# Designing a minibinder against a DUF192 domain-containing protein

The target was a DUF192 domain-containing protein from the Bacteroidota/Chlorobiota group.

Target sequence: MKYLLPAIVAASLALTIGSCSQSTDQPDPKPENGSRGSRTLEYVTTVSFLTVQGDTISTIEAALADDDKERSQGLMDVQNLPASKGMLFIFDENKPRSFWMANTPLPLDIIFVNANKEIVRIHHSTQPFSEKNLTSSQPAQYVIEVNAGYCVSHDIQEGMKVAL

Starting minibinder: MSEEERFYSLMKKFLRNKGDKEELAKNLDAIFDFFIELGFDKESAEEIKKEFKKEAKKIEVEEQLENFKRFVYTVLYDGFREYLENQ

The two are predicted to dock like this:
């Protein structure tokens, strides 16, 4: 028997449980915050996950990334993403895509969606700050990022549809 | 049911818990029994389960519950992914 689960550090677990979004007080403007700042998102659109028959499974409110700058920023420096929130990336072309977690502090499910609004690939529970290349393998025009475990919790699978 | 299907079934039940702490503890029991059956070290698994149950008792609001469940899920997913990669 050779498998060990990742060690749990009490301080790390306490941060996960004891941390509340209400600890995000209104920040005083501190110039020169660099890449260590905390950022809050504006959730401006909705994404609905659908069965293959078109029945609604669940809905999130999403921040939007639809130009090169917003897409590059993504969830950078976002330390808290509420359970029913996410980010929608919109691209101009339906083609194979690659995503990285290199600047992302949250564990996420990353959902690739093609031009026909079908889910073509889900990467479950991606590691924060990972430099692994997360590919769609098939053409994708949209990417949806949600908290890790969202897809398992809601039984969202490849082949299902979305409404944007 | 394959090992992967069983893992996701256990994770789904755990992630859908809405604050029933007795059910949460039972979910953790079933999950860690599964990991021990896969060949994870029993002593270390029992210690981690004990710490998870200890932290679960501290949950007072829904946001804490969601953060706890997500954290536990990521730990368990990492362990299961490593298991699959070594088969």
């Amino acid at each position: 028997m050779k498998y060990l689960l990742p060690a749990i550090v009490a301080a790390s677990l306490a941060l996960t449980i004891g941390s509340c979004s209400q600890s995000t007080d209104q920040p005083d403007p501190k110039p020169e915050n660099g890449s260590r700042g905390s950022r809050t998102l504006e959730y401006v659109t909705t994404v609905s996950f659908l069965t293959v028959q078109g029945d609604t499974i669940s809905t999130i409110e999403a921040a939007l990334a639809d130009d090169d700058k917003e897409r590059s920023q993504g969830l950078m420096d976002v330390q808290n993403l509420p359970a029913s929130k996410g980010m929608l990336f919109i691209f101009d072309e339906n083609k194979p895509r690659s995503f990285w977690m290199a600047n992302t502090p949250l564990p996420l499910d990353i959902i690739f969606v093609n031009a026909n609004k079908e889910i073509v690939r889900i990467h479950h529970s991606t590691q924060p700050f990972s430099e692994k290349n997360l590919t769609s393998s098939q053409p994708a025009q949209y990417v949806i990022e949600v908290n890790a475990g969202y897809c398992v919790s809601h039984d969202i699978q490849e082949g299902m549809k979305v409404a944007l | 049911m394959s090992e992967e299907e069983r893992f996701y079934s256990l994770m789904k039940k755990f992630l859908r818990n809405k604050g029933d702490k007795e059910e949460l503890a039972k979910n953790l029991d079933a999950i860690f029994d599964f990991f021990i059956e896969l060949g994870f070290d029993k002593e270390s698994a029992e210690e981690i389960k004990k710490e998870f149950k200890k932290e679960a008792k501290k949950i007072e609001v829904e946001e804490q519950l969601e953060n706890f469940k997500r954290f536990v899920y990521t730990v368990l997913y990492d362990g299961f992914r490593e298991y699959l990669e070594n088969q």

All structures and binding outcomes described here were predicted by computer rather than measured.

## Binder helices 3 and 4

The model said that K50E with R70I strengthened the interface. Binder position 50, in helix 3, had no stable target contact before or after. In helix 4, isoleucine lay against target N147 as arginine had, and a compact nonpolar side chain may have suited that spot better than a long charged one. Elsewhere, binder D41 gained a salt bridge to target K2, and binder E66 met target A83. Neither substitution could be credited alone, and both entered the running best.

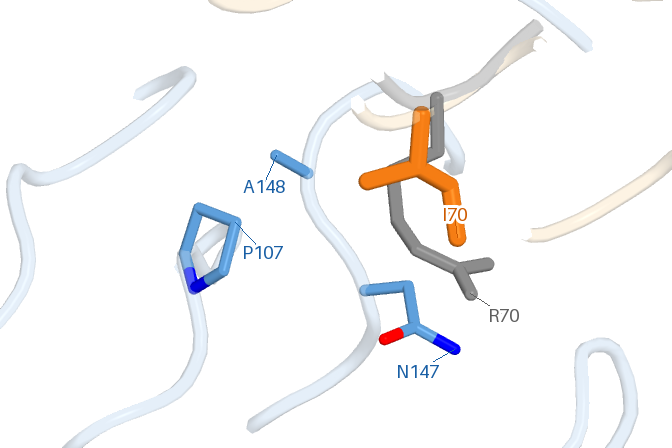
R70I is shown near target P107, N147 and A148, with the old side chain gray, the new one orange and target residues blue. These views use one predicted model apiece and draw its polar contacts as dashes; the discussion ignores those that don't recur across predictions.

With I48L and G79P, the complex was predicted to form less readily. In helix 3, leucine extended the binder's contact from target L5 to P6 and I8, while proline in helix 4 settled against target L5. However, the binder's 39–41 loop lost a backbone hydrogen bond to target Y3, packing against L4 and the salt bridge to K2. Proline lacks the amide hydrogen that a helix needs, so distortion was a plausible cause. The pair was dropped.

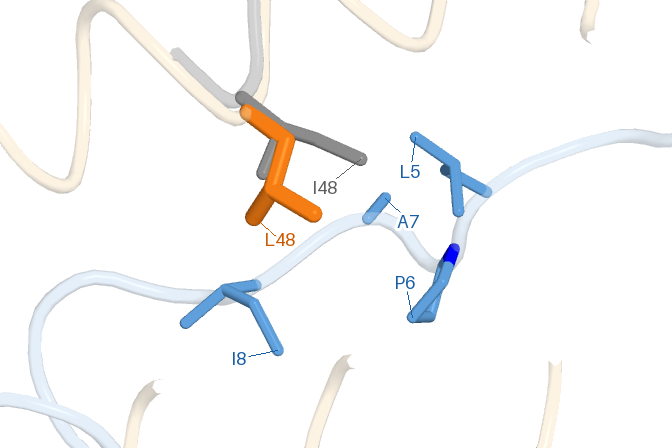
I48L is shown beside target L5, P6, A7 and I8.

After E63Y and Y77T, both in helix 4, the binder was expected to hold the target about as tightly as the running best did. Position 63 only grazed the target with either side chain. The smaller T77 kept target S125 but lost H124, while binder R81 gained a hydrogen bond to the H124 backbone, perhaps in compensation. Neither substitution was kept.

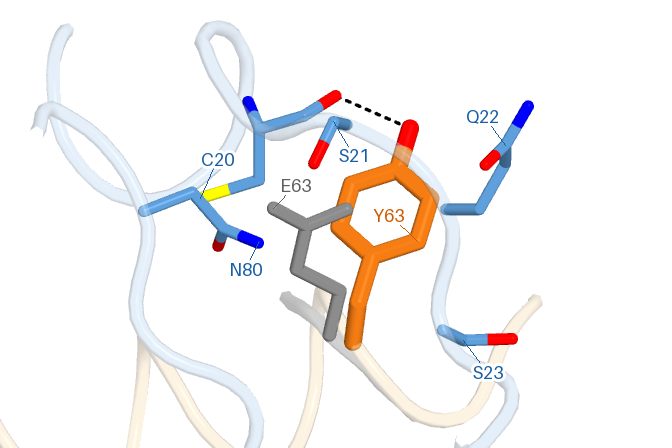
E63Y is shown near target C20, Q22 and N80.

With T74S, the modelled association seemed to improve. Both side chains rested on target P107 from helix 4, so the contacts did not explain the gain. Serine keeps the hydroxyl but lacks a methyl group, which may have eased a close fit. T74S joined the running best.

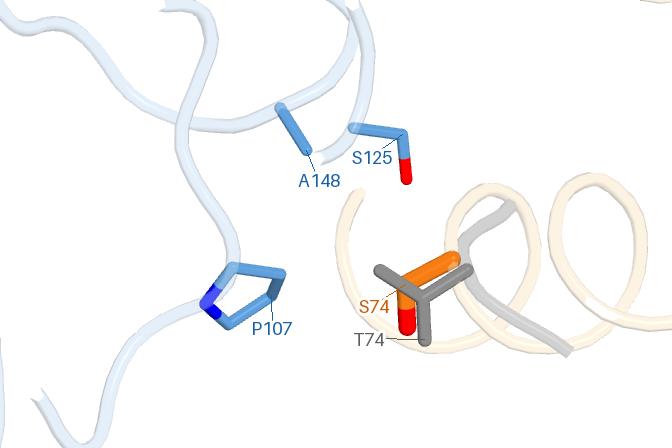
T74S is shown with target P107, S125 and A148.

## The binder's N-terminal region and helix 3

Given S2T, predicted binding stayed level. Neither residue engaged the target from the binder's N-terminal tip, so the added methyl group had no evident partner. The running best was unchanged.

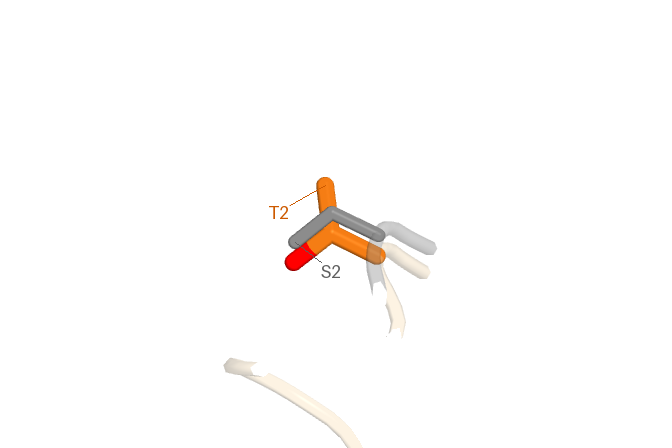
S2T is shown with no target residue close enough to be drawn.

In the D20N and I48S variant, the computed interaction was preserved. Binder loop position 20 made no lasting target contact in either form. I48 had packed against target L5 and I8, whereas serine merely brushed L5 and P6. A large nonpolar side chain therefore appeared dispensable here, although the pair was not adopted.

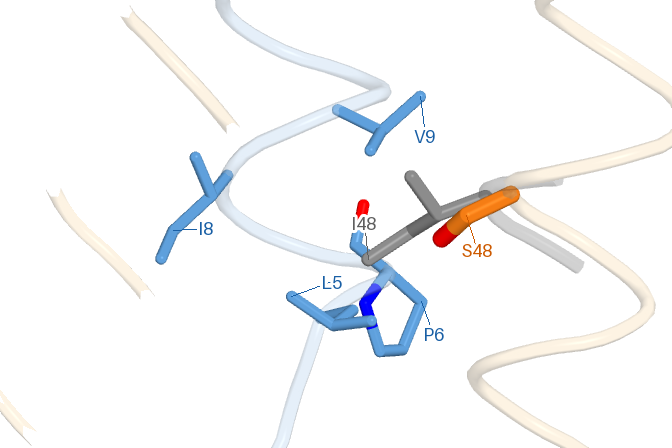
I48S is shown near target L5, P6, I8 and V9.

The model indicated that E51Q with E55M, both in helix 3, weakened the interface. Q51 came into faint contact with target I8 and L13, and M55 lay on L13 as glutamate had. Binder R81 lost its hydrogen bond to the target S125 backbone. Methionine would ordinarily suit a leucine neighbour, so the local contacts offered little explanation. Both substitutions were discarded.

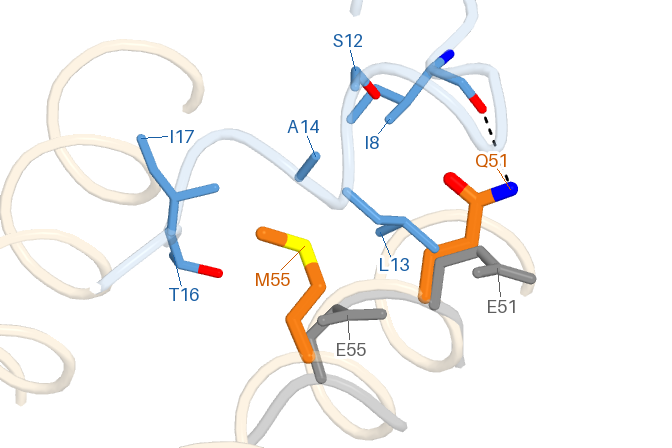
E55M and E51Q are shown with target I8, S12, L13 and I17.

With E51Q alone, the complex was predicted to form as readily as before. Neither side chain held a steady target contact. This pointed to E55M, alone or in combination, as the source of the previous loss. E51Q was not retained.

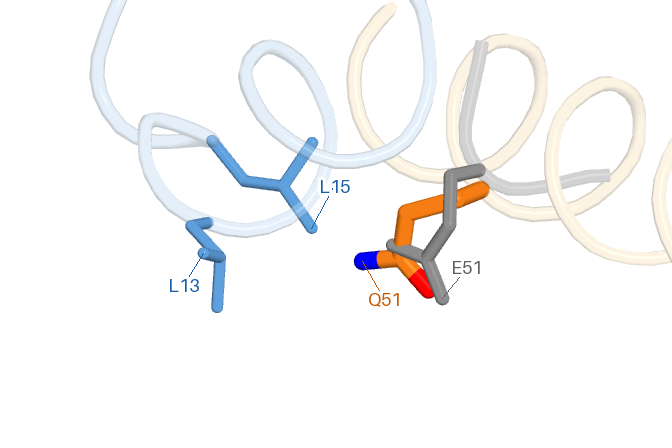
E51Q is shown near target L13 and L15.

## Binder helices 2 and 4

After R81E, the binder's predicted hold was about as tight as that of the running best, which stayed in place. Arginine in helix 4 had donated a hydrogen bond to the target S125 backbone, and glutamate made no stable contact. That bond apparently contributed little, making its loss a poor explanation for weaker variants.

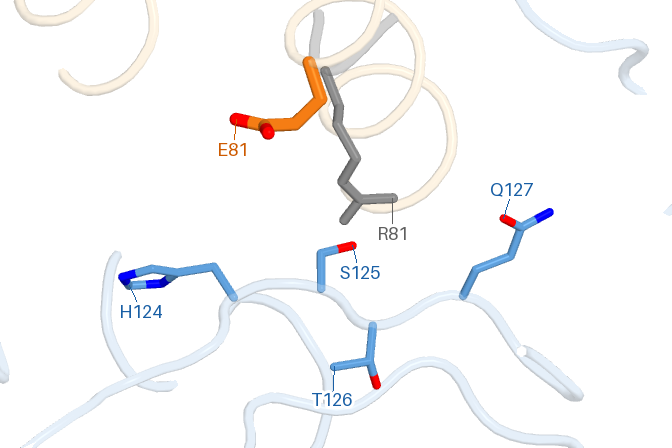
R81E is shown beside target H124, S125, T126 and Q127.

With F32M and S44A, the modelled association seemed to hold. Methionine in helix 2 took over phenylalanine's contact with target L5, suggesting that a flexible nonpolar chain could serve here. Alanine in helix 3 gave up only a marginal contact with target L4. The pair was not carried forward.

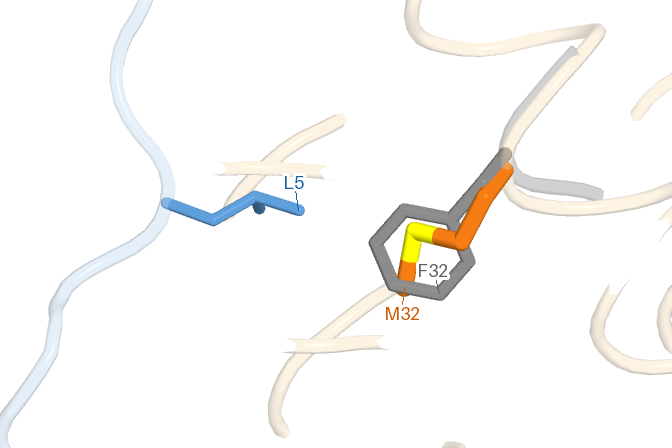
F32M is shown next to target L5.

Given I70L and Y73R, predicted binding dropped sharply. In helix 4, I70 had lain against target N147, and Y73 against S125, A148 and G149. The variant could not be placed reliably on the target, so its contacts were unknown. Putting a charge where an aromatic ring had covered small, uncharged residues was a plausible cause, but I70L could also have contributed. Both were rejected.

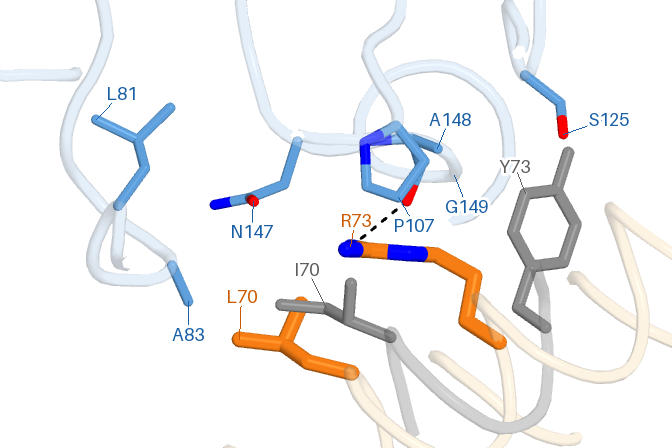
Y73R and I70L are shown with target P107, S125, N147, A148 and G149.

In the F35L and E85N variant, the computed interaction was weakened. Leucine in helix 2 still met target L5, and position 85 in helix 4 remained unengaged. The binder's R81 bond to target S125 disappeared, but R81E had tolerated that loss. The smaller leucine may have filled the space around L5 less well, though the contacts did not settle this. The pair was set aside.

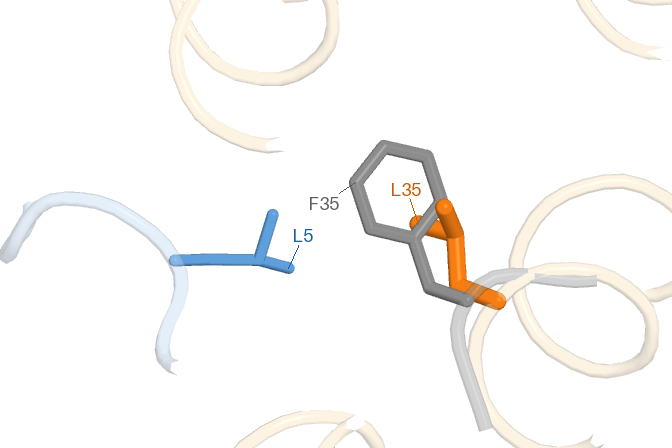
F35L is shown next to target L5.

## The binder's 39–41 loop and the surrounding helices

According to the model, F40V with R81N weakened the interface. In the loop, F40 had spanned target Y3, L4 and L5, whereas valine reached only L4, and the binder shifted on the target. N81 lost the bond to target S125. Since R81E had been neutral, removal of the broad phenyl ring was the likelier cause. Neither substitution was kept.

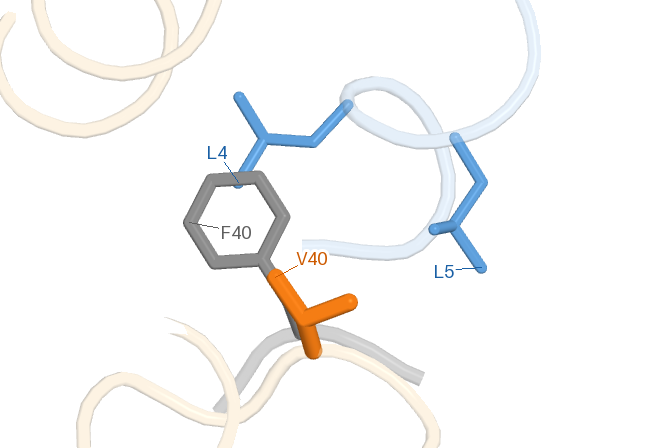
F40V is shown with target L4 and L5, the old binder laid onto the new pose.

With D41Y and Y83F, the complex was expected to form less readily. Binder D41 had made a salt bridge to target K2, a backbone hydrogen bond to Y3 and a contact with L4. Tyrosine met only target L5, and F83 in helix 4 lost the contact with target Y3. The binder moved, and its F40 left target L4 and L5. Losing the charge pair may have loosened the loop, but the two effects could not be separated. Both substitutions were dropped.

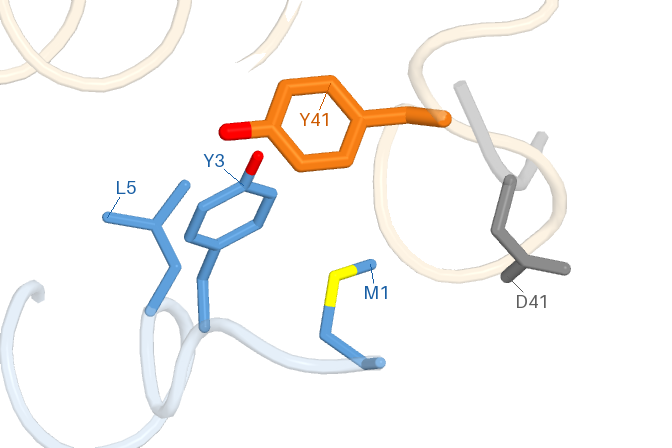
D41Y is shown with target M1, Y3 and L5, the old binder laid onto the new pose.

After L15M, the binder was predicted to grip about as tightly as the running best. Methionine, similarly nonpolar, covered the same target G149, V152 and S153 from helix 1. Nearby, binder Y8 gained a hydrogen bond to target D155 while binder R16 lost its salt bridge to it, and binder M11 and R16 gained packing. These changes seemed to balance, and leucine was retained.

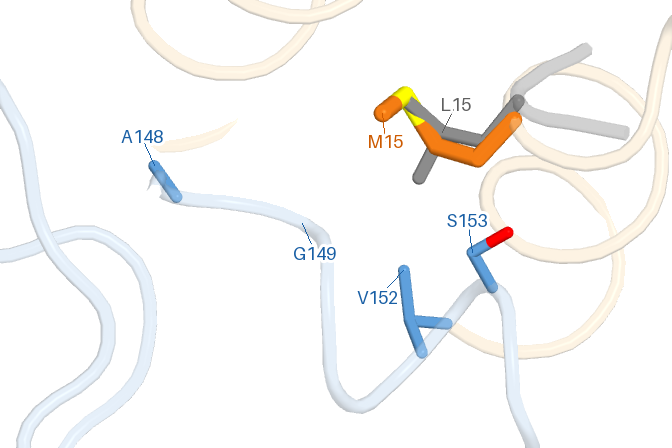
L15M is shown against target A148, G149, V152 and S153.

With E55D, the computed association seemed to hold. The shorter side chain in helix 3 left target L13 and only skimmed target A11, S12 and L15. Set beside E55M, this suggested that keeping the negative charge might matter more than touching L13. The running best stood.

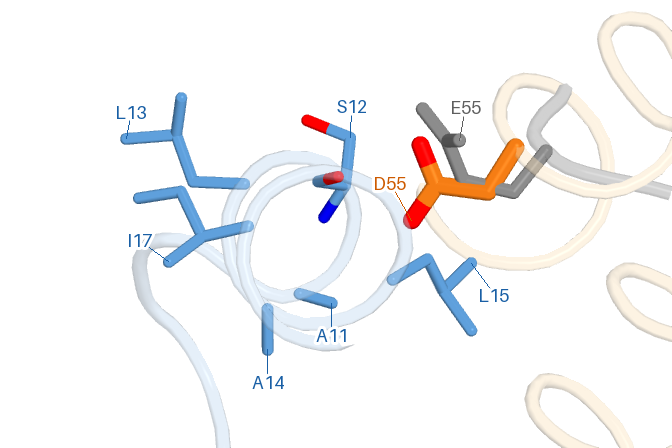
E55D is shown near target A11, S12, L13 and L15.

Given G39A, predicted binding dropped. Glycine in the binder loop had lightly touched target M1, K2 and Y3. Alanine made backbone hydrogen bonds to K2 and Y3 and met P6 and A7, but the binder shifted, its F40 left target L4 and L5, and its R81 left S125. Glycine permits backbone angles that alanine disfavors, so the loop may have been reshaped at the expense of existing packing. G39A was discarded.

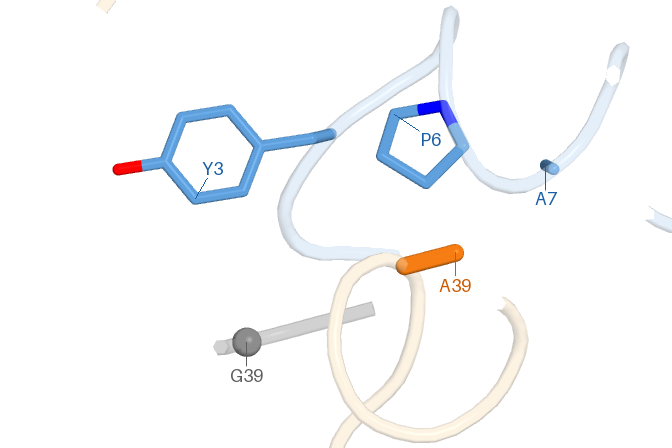
G39A is shown with target Y3, P6 and A7, the old binder laid onto the new pose.

In the E51K and F71W variant, the modelled interaction was preserved. Position 51 stayed unengaged despite the charge reversal. In helix 4, F71 had rested on target S12 and L13, whereas tryptophan met T16, P107 and P128, and binder D78 gained a hydrogen bond to target Q127. The larger ring apparently traded one surface for a comparable one, and the pair was not adopted.

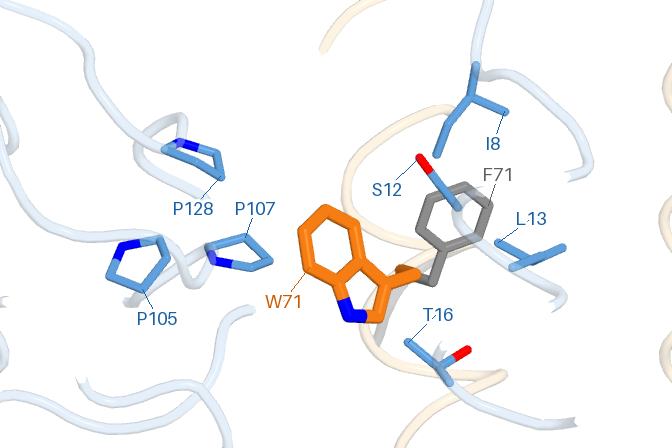
F71W is shown with target S12, L13, T16, P107 and P128.

## The whole interface

The best design overall carried K50E, R70I and T74S. It was predicted to bind far better than the starting design, with a confidently modelled interface.

Final sequence: MSEEERFYSLMKKFLRNKGDKEELAKNLDAIFDFFIELGFDKESAEEIKEEFKKEAKKIEVEEQLENFKIFVYSVLYDGFREYLENQ

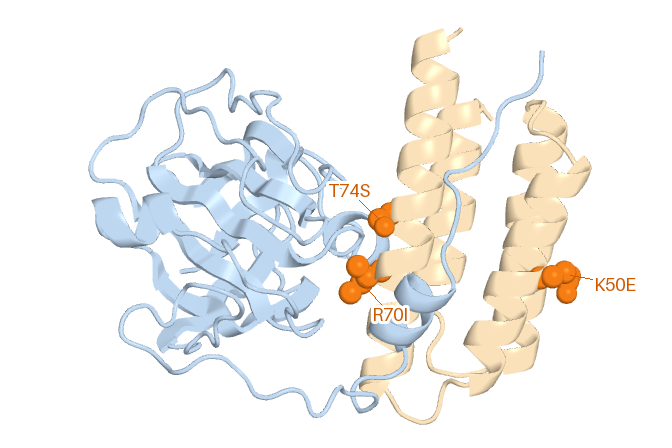
The final complex is shown with the target pale blue, the binder pale orange and the side chains that differ from the start as orange spheres.

The predictions favored a binder that surrounded the target's N-terminal residues with G39, an aromatic F40 and an acidic D41 paired with target K2. Nonpolar binder residues 32, 35 and 76 lay against target L5, with phenylalanine apparently preferable at 35. Helix 4 did best with isoleucine at 70 against target N147, tyrosine at 73 over A148 and G149, and a small serine at 74 against P107. Helix 1 accepted leucine or methionine at 15 against target V152, with basic K12 and R16 facing target D155. Binder positions 2, 48, 51 and 81 appeared tolerant, and either aromatic ring served at 71.

The predictions argued against alanine at 39 and, less certainly because they came in pairs, against R73, P79, M55, V40 and Y41 in the binder. Added contacts did not by themselves improve predicted binding, particularly when the 39–41 loop lost its original hold.